# Side-chain substitutions in a minibinder against a diguanylate cyclase

A glycine sits in the middle of the helix that forms most of this binding site, leaving a gap among bulkier leucines and isoleucines. The target is a diguanylate cyclase from Gammaproteobacteria, possibly a single domain of it, and the binder is a 66-residue minibinder that meets it with two helices.

Target sequence: MASTDNLTGLSNSRSFYLDLGNEILRSIRYKHVFSLSYIDIDNFKSINDSIGHLKGDELLISVARCLISSLRKTDIIARLGGDEFAVIFPETSQEEVKSAFAKASEELKYRMRKNKWQVSFSVGIVTFETLPMDIKEAMKIADELMYSVKNNKKNDVAFKVWQGKA

Starting binder sequence: NEEETKEERKERKKQIKRIEKMLKKAKKEKKEPEKSLKGGDEEAEAEIEFYEEYIRMLEEDLAELQ

A model of the two together, with the target as the first chain:
């Protein structure tokens, strides 16, 4: 029944799910868009196996700290488990989220290089301009976008505007 | 509860209060689209359905914590 990830101190998956629901309701009430990102560390298991679990944990903590320091205070950051992270960007359009994530991406690349961790990230970012059917659908859309990057070339960020089912 | 530490009980009670606050807010806010639906705004139905699903989720989480 914890609300945070013990390793990183970020929100955990359960708390993130509730926070996503709350943001969808805020978007209904105030007629604002929001953006949702899923982030995966490319080849983390291989890297963790080669540098050891303690160094893998240091990598995860560094990613968490980087996201916290480079994103807005109102952005909601979570570790979903393993090497997966997620971010809710309240009241944030696609143009705005592209700018916000570019800053975070540069800081992530710098931190990984500084620590000599040869990792990259597969990222899916969805901007919701219409109401998703439910919280599970919102998460699925962002998750599938992230996995499309991971299953293709990795080390990339894909953007999508959700305007409902076609 | 028979196996819960003091710290775990404190965290559980915090989470209960958080969910109760979220639930109260969601129920209050759902009244706005309900008024719109009565006034003929057919699009309010989708908003009401989202509130109802979220309220159901919060109620389930609250029951699990209690």

The glycine is target G21, and its neighbors include L18, I24 and L25, with I135 on a separate helix. All structures are computed, and each change in binding reflects how a structure prediction model rates the interface, not a measurement. Each mutant is made from, and compared with, the best design so far, called the reference.

## L58E

L58E, in the binder's second helix, is predicted to destabilize the complex. The original leucine only grazes target L18, and the glutamate mutant cannot be placed reliably on the target. A charge beside that nonpolar side chain is a plausible cost, even where the original contact is light. The starting design remains the reference.

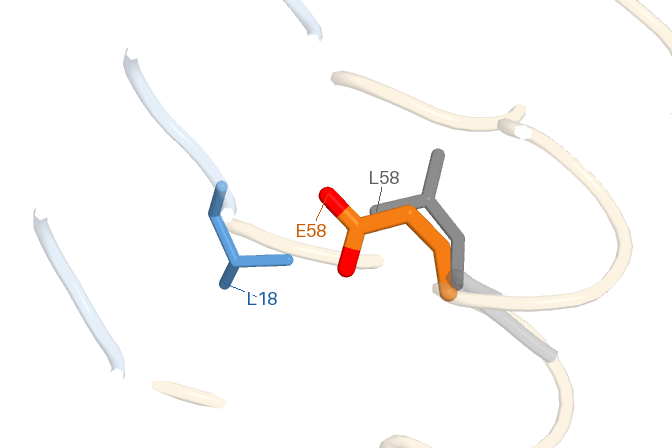
L58E overlaid on the earlier pose near target L18, with the old side chain gray, the new one orange and target residues blue. These views use one predicted model apiece and draw its polar contacts as dashes; only those that persist from model to model count as bonds in the text.

## Y51W and Y54R

Together, these second-helix substitutions are expected to hurt binding and are not kept. In the reference, binder Y51 rests against target L25. Binder Y54 lies across G21, N22, L25 and I135 and hydrogen-bonds to the backbone of L18. The mutant has no dependable pose, and the effect of a larger ring at 51 cannot be separated from that of a charge at 54.

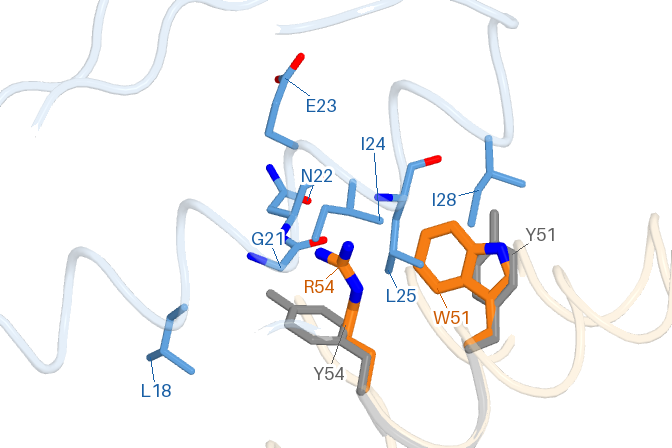
Y51W and Y54R overlaid on the earlier pose, near target L18, G21, N22, I24, L25 and I28.

## Y54M

The prediction for Y54M alone is a less stable complex, so the reference stands. Methionine is nonpolar, but it has neither the flat ring that covers target G21 nor the hydroxyl that reaches the L18 backbone. Its binding mode is uncertain, and the result suggests that nonpolar character alone is insufficient here.

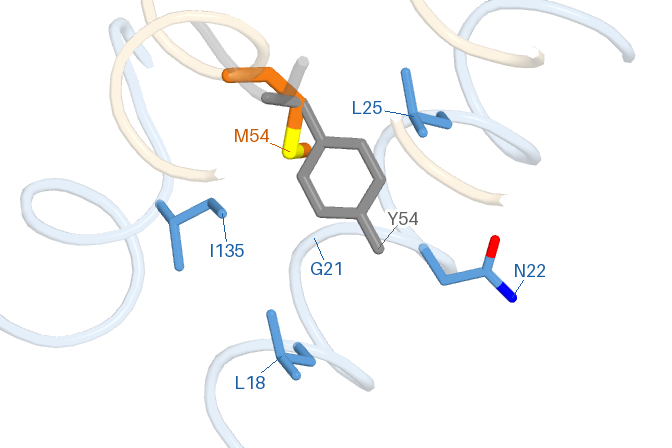
Y54M with target L18, G21, N22, L25 and I135.

## E11V

Replacing E11 with valine in the binder's first helix is expected to hurt. The glutamate hydrogen-bonds to S3 in the target's N-terminal loop, which a valine side chain cannot do. No reliable pose emerges, so the lost bond is only a likely explanation. Glutamate stays.

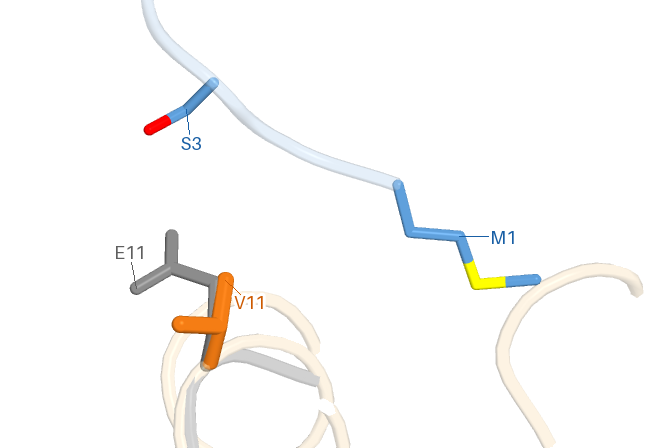
E11V overlaid on the earlier pose beside target M1 and S3.

## F50W and Y54N

This pair is predicted to destabilize the complex and is discarded. Binder F50, in the second helix, occupies a largely nonpolar patch formed by target I24, L25, I28, L131, M133, D134 and I135. Tryptophan may crowd that patch, while asparagine removes the neighboring ring at 54. The mutant's placement is unresolved, and either substitution could be responsible.

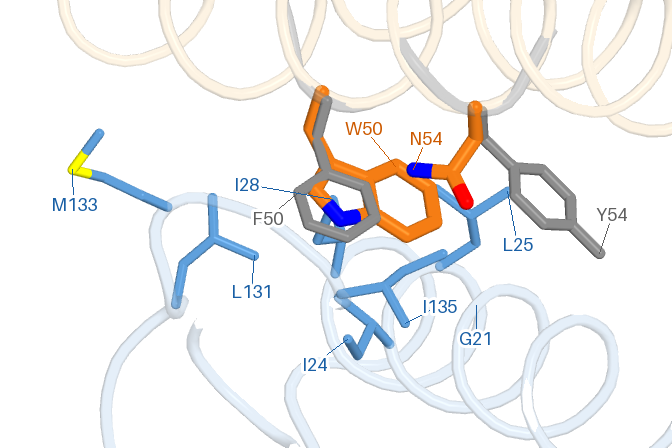
F50W and Y54N overlaid on the earlier pose, among target G21, I24, L25, I28, L131, M133 and I135.

## R18K and M22Y

R18K with M22Y, both in the first helix, is predicted to stabilize the complex, and this mutant becomes the reference. Binder K18 keeps the arginine's salt bridge to target D19 and adds a hydrogen bond to S15. Where binder M22 touches only target L18, Y22 contacts both L18 and N22 and hydrogen-bonds to D19.

Elsewhere, binder Y54 gains a hydrogen bond to the target N22 backbone, while F50 loses contact with I28. The richer polar network around D19 probably contributes, although the gain belongs to the pair.

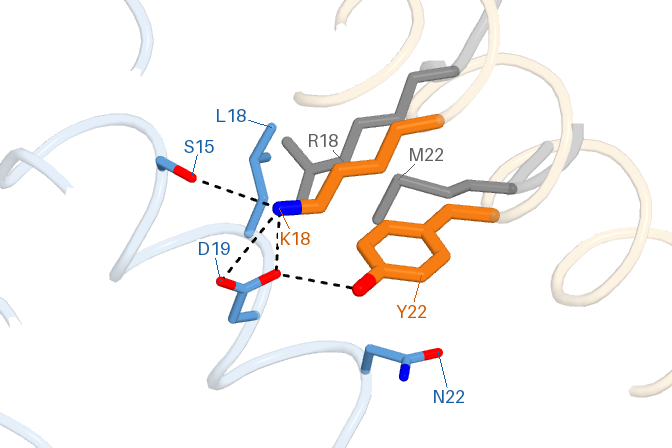
R18K and M22Y with target S15, L18, D19 and N22.

## Y54N

On the new reference, Y54N is expected to hurt binding severely. The tyrosine now hydrogen-bonds to the backbone at target L18 and N22 while also touching G21, L25 and I135. Asparagine can form hydrogen bonds but is probably too short and polar to span this surface. The mutant lacks a credible pose and is dropped.

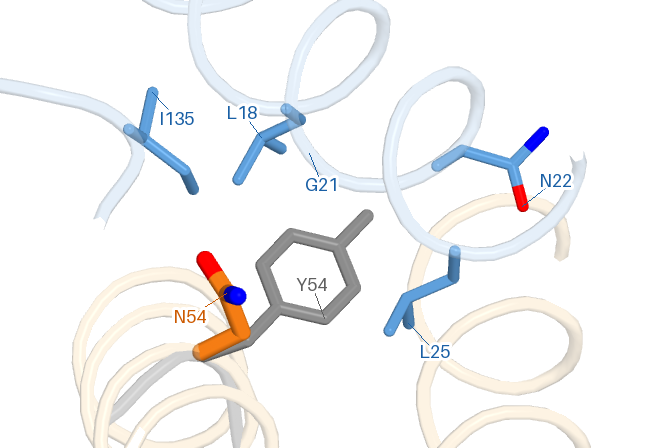
Y54N overlaid on the earlier pose, near target L18, G21, N22, L25 and I135.

## F50V

A less stable complex is predicted for F50V, which is not carried forward. Binder F50 contacts target I24, L25, D134 and I135, whereas valine touches L25, I28 and M133. Binder E53 picks up a contact with I135, and Y54 loses its nonpolar contact with L18. The smaller side chain still reaches the patch but appears to fill it less well.

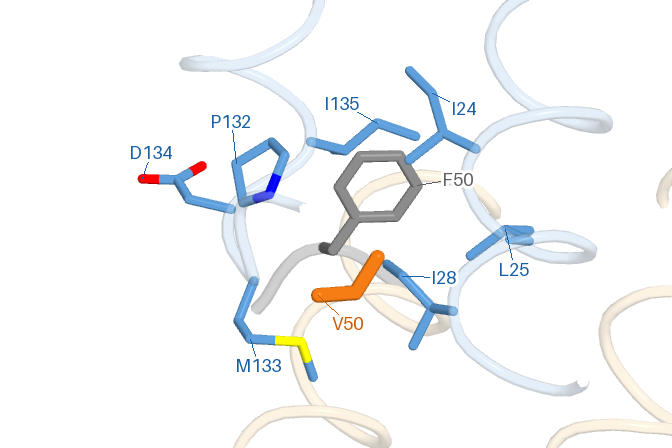
F50V with target I24, L25, I28, M133, D134 and I135.

## F50L and L58F

Combining F50L with L58F is predicted to destabilize the complex greatly, leaving the reference unchanged. The pair removes a ring from the patch around target I24 and I135 and adds one where binder L58 meets target L18. Both positions stay nonpolar, which suggests that shape matters, but without a trustworthy pose neither substitution can be singled out.

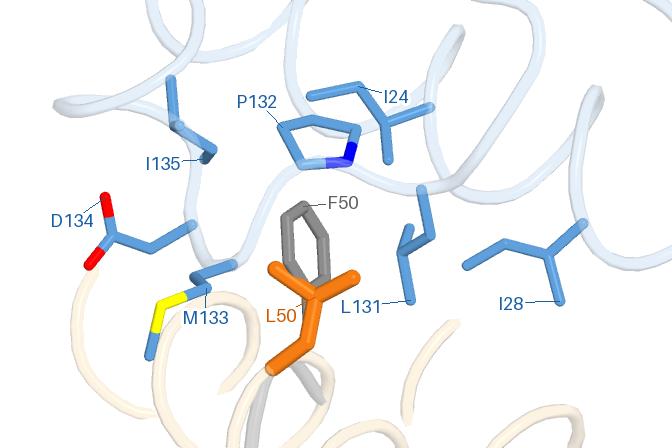
F50L overlaid on the earlier pose, near target I24, I28, L131, M133, D134 and I135.

## E11D

E11D is expected to help substantially and gives the next reference. Glutamate offers only its hydrogen bond to target S3. Aspartate keeps that bond, adds hydrogen bonds to the backbone of A2 and S3, and fits against M1 and S3. Binder Q15 also comes into contact with A2, while the salt bridge from binder E29 to target R29 disappears.

Shorter by one methylene group, aspartate seems to hold its carboxylate at a suitable distance for the exposed backbone NH groups of the target's N-terminus.

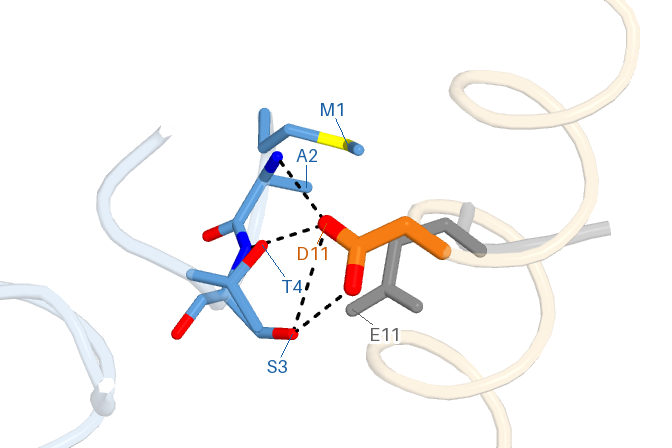
E11D with target M1, A2, S3 and T4.

## K21R

K21R is predicted to leave the stability of the complex essentially unchanged. Neither lysine nor arginine at this first-helix position makes a lasting contact with the target, and the positive charge is conserved. The reference keeps its lysine.

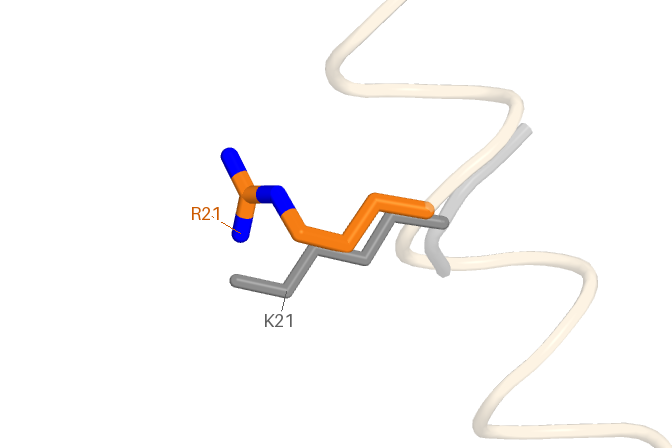
K21R, with no target residue close enough to be drawn.

## D11T

Threonine in place of binder D11 is expected to hurt considerably, so aspartate is retained. T11 still touches target A2 and S3, but it loses the aspartate's hydrogen bonds and its contact with M1. Binder Q15 also leaves A2. A restored E29 salt bridge to target R29 and a contact from binder L65 to M1 do not compensate. Taken with the valine and glutamate results, this points to a need for a carboxylate on a short side chain.

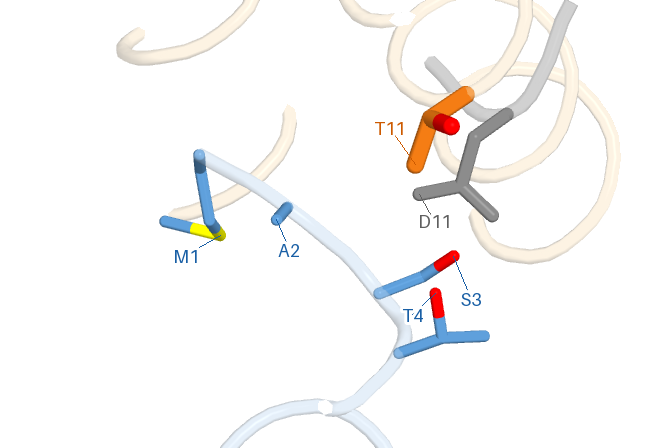
D11T with target M1, A2, S3 and T4.

## R12Q and Y54H

A large destabilization is predicted for R12Q with Y54H, and neither is kept. Binder R12, in the first helix, only brushes target A2, and glutamine makes no persistent contact. H54 still meets target L18, G21 and L25 but loses the tyrosine's backbone hydrogen bonds and its reach to I135.

Binder D11 also loses its contact with M1 and its bond to the A2 backbone, and Q15 leaves A2. Binder E64 and L65 now touch M1, and the E29 salt bridge returns. With losses in both regions, the cost cannot be assigned to one substitution.

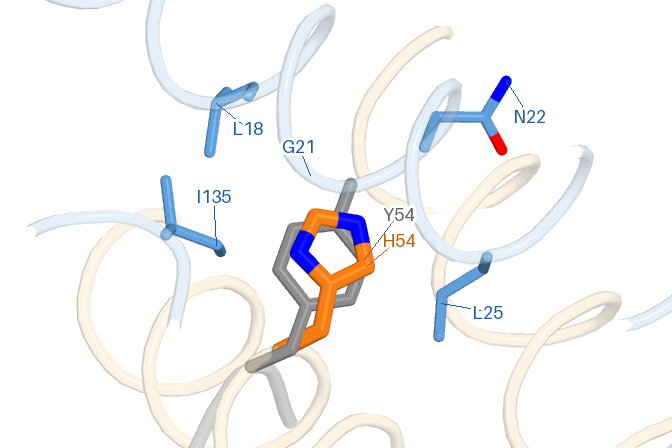
Y54H with target L18, G21, N22, L25 and I135.

## Y54E and L58D

Y54E together with L58D is expected to hurt heavily, and the reference holds. Both original side chains contact target L18, and the tyrosine also covers G21, L25 and I135. Carboxylates on this mostly nonpolar surface would be costly to strip of water, though that is an inference, since the mutant settles into no reliable pose.

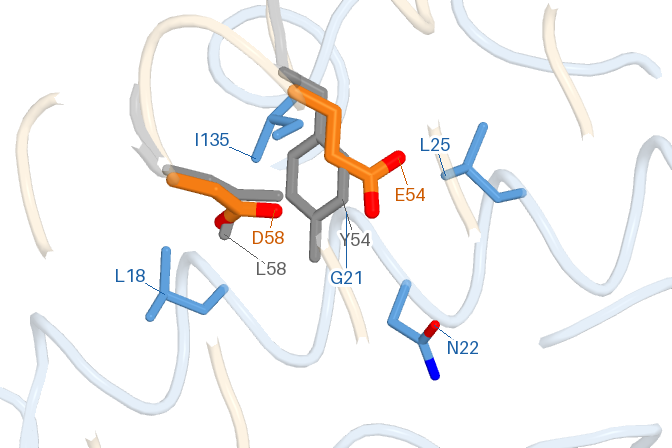
Y54E and L58D overlaid on the earlier pose, near target L18, G21, N22, L25 and I135.

## Y22F

Removing the hydroxyl of binder Y22 through Y22F is predicted to destabilize the complex sharply. Phenylalanine keeps the contacts with target L18 and N22 but cannot hydrogen-bond to D19, and the return of the salt bridge from binder E29 to target R29 does not offset this. Because the ring contacts survive, the bond to D19 is the likely reason tyrosine is favored. Y22 stays.

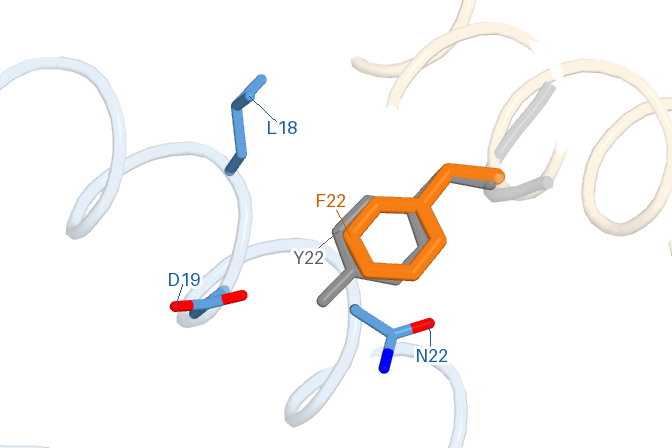
Y22F with target L18, D19 and N22.

## Y54G

The expected effect of Y54G is a major loss of stability, and the mutant is set aside. Glycine removes the side chain that covers target G21 and hydrogen-bonds to the nearby backbone, and it may also loosen the binder's second helix. The model finds no convincing arrangement for the complex.

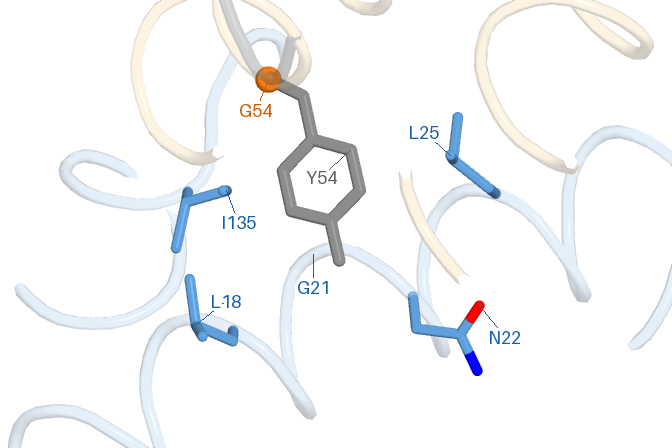
Y54G overlaid on the earlier pose, near target L18, G21, N22, L25 and I135.

## Y22A and E64D

Y22A with E64D is expected to hurt markedly and is not adopted. Alanine lacks both the ring that meets target L18 and N22 and the hydroxyl that reaches D19. Aspartate shortens the second-helix side chain that forms a salt bridge with target R14. The pose is uncertain, and although Y22F suggests that losing the tyrosine could suffice, the effect of E64D alone is unknown.

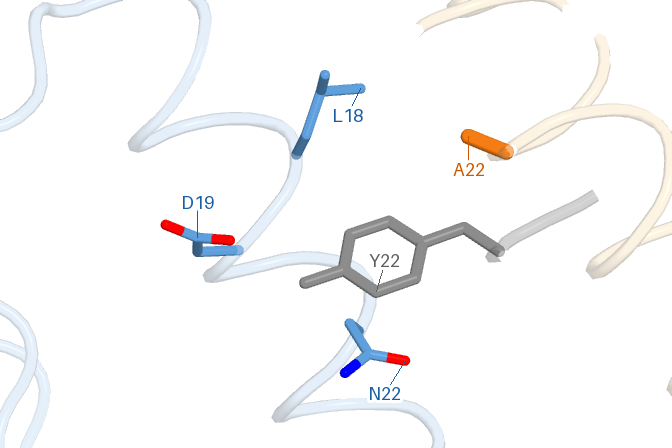
Y22A with target L18, D19 and N22.

## E3G and Y51I

E3G with Y51I is predicted to stabilize the complex and becomes the reference. Binder position 3 lies in a loop and has no sustained target contact as either residue. I51 touches target L25, as the tyrosine does. Binder K25 and E29 now also reach L25, and E29 regains its salt bridge to R29, while F50 loses contact with D134 and Y54 with L25.

The smaller isoleucine may let the first helix close in around L25, but the substitutions are not tested separately.

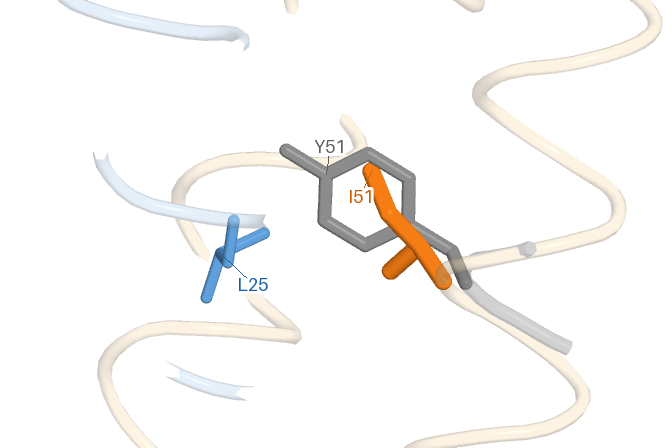
Y51I with target L25.

## The resulting design

The best design overall carries E3G, E11D, R18K, M22Y and Y51I. It is predicted to form a far more stable complex than the starting design, and its interface is modelled with confidence.

Final binder sequence: NEGETKEERKDRKKQIKKIEKYLKKAKKEKKEPEKSLKGGDEEAEAEIEFIEEYIRMLEEDLAELQ

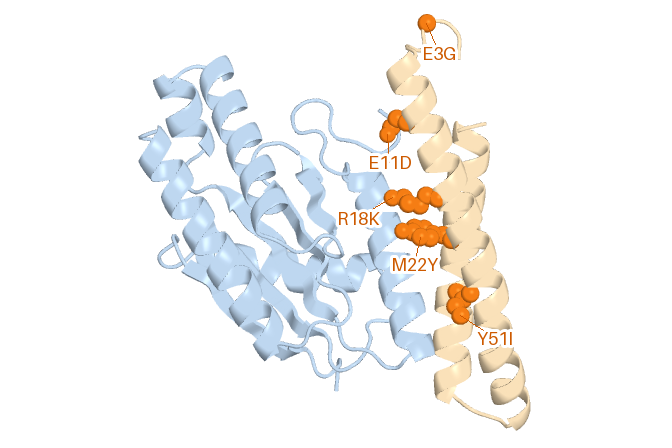
The whole final complex, with the target pale blue, the binder pale orange and side chains that differ from the start shown as orange spheres.

## What the target favors

The predictions favor tyrosine at binder position 54, with its ring over target G21 and its hydroxyl bonded to the helix backbone. Around it they favor phenylalanine at 50 for the I24, I28 and I135 patch, and leucine at 58 against L18. Isoleucine at 51 suits L25, although its support comes from a paired substitution.

At the polar edges, the favored residues are aspartate at 11, for the target's N-terminal backbone and S3, and tyrosine at 22, whose hydroxyl reaches D19. Binder K18 also engages D19 and S15. M57 against target Y17 and I135, and D61 paired with R14, persist in the final design but are untested. The salt bridge from binder E29 to target R29 appears in both favored and disfavored mutants, so it is a poor guide.

The predictions argue against replacing Y54, shrinking F50, placing an acid at 58 beside target L18, or removing the Y22 hydroxyl or the D11 carboxylate. Even conservative substitutions can have large predicted effects where a side chain's length or a single hydroxyl sets its hydrogen bonds.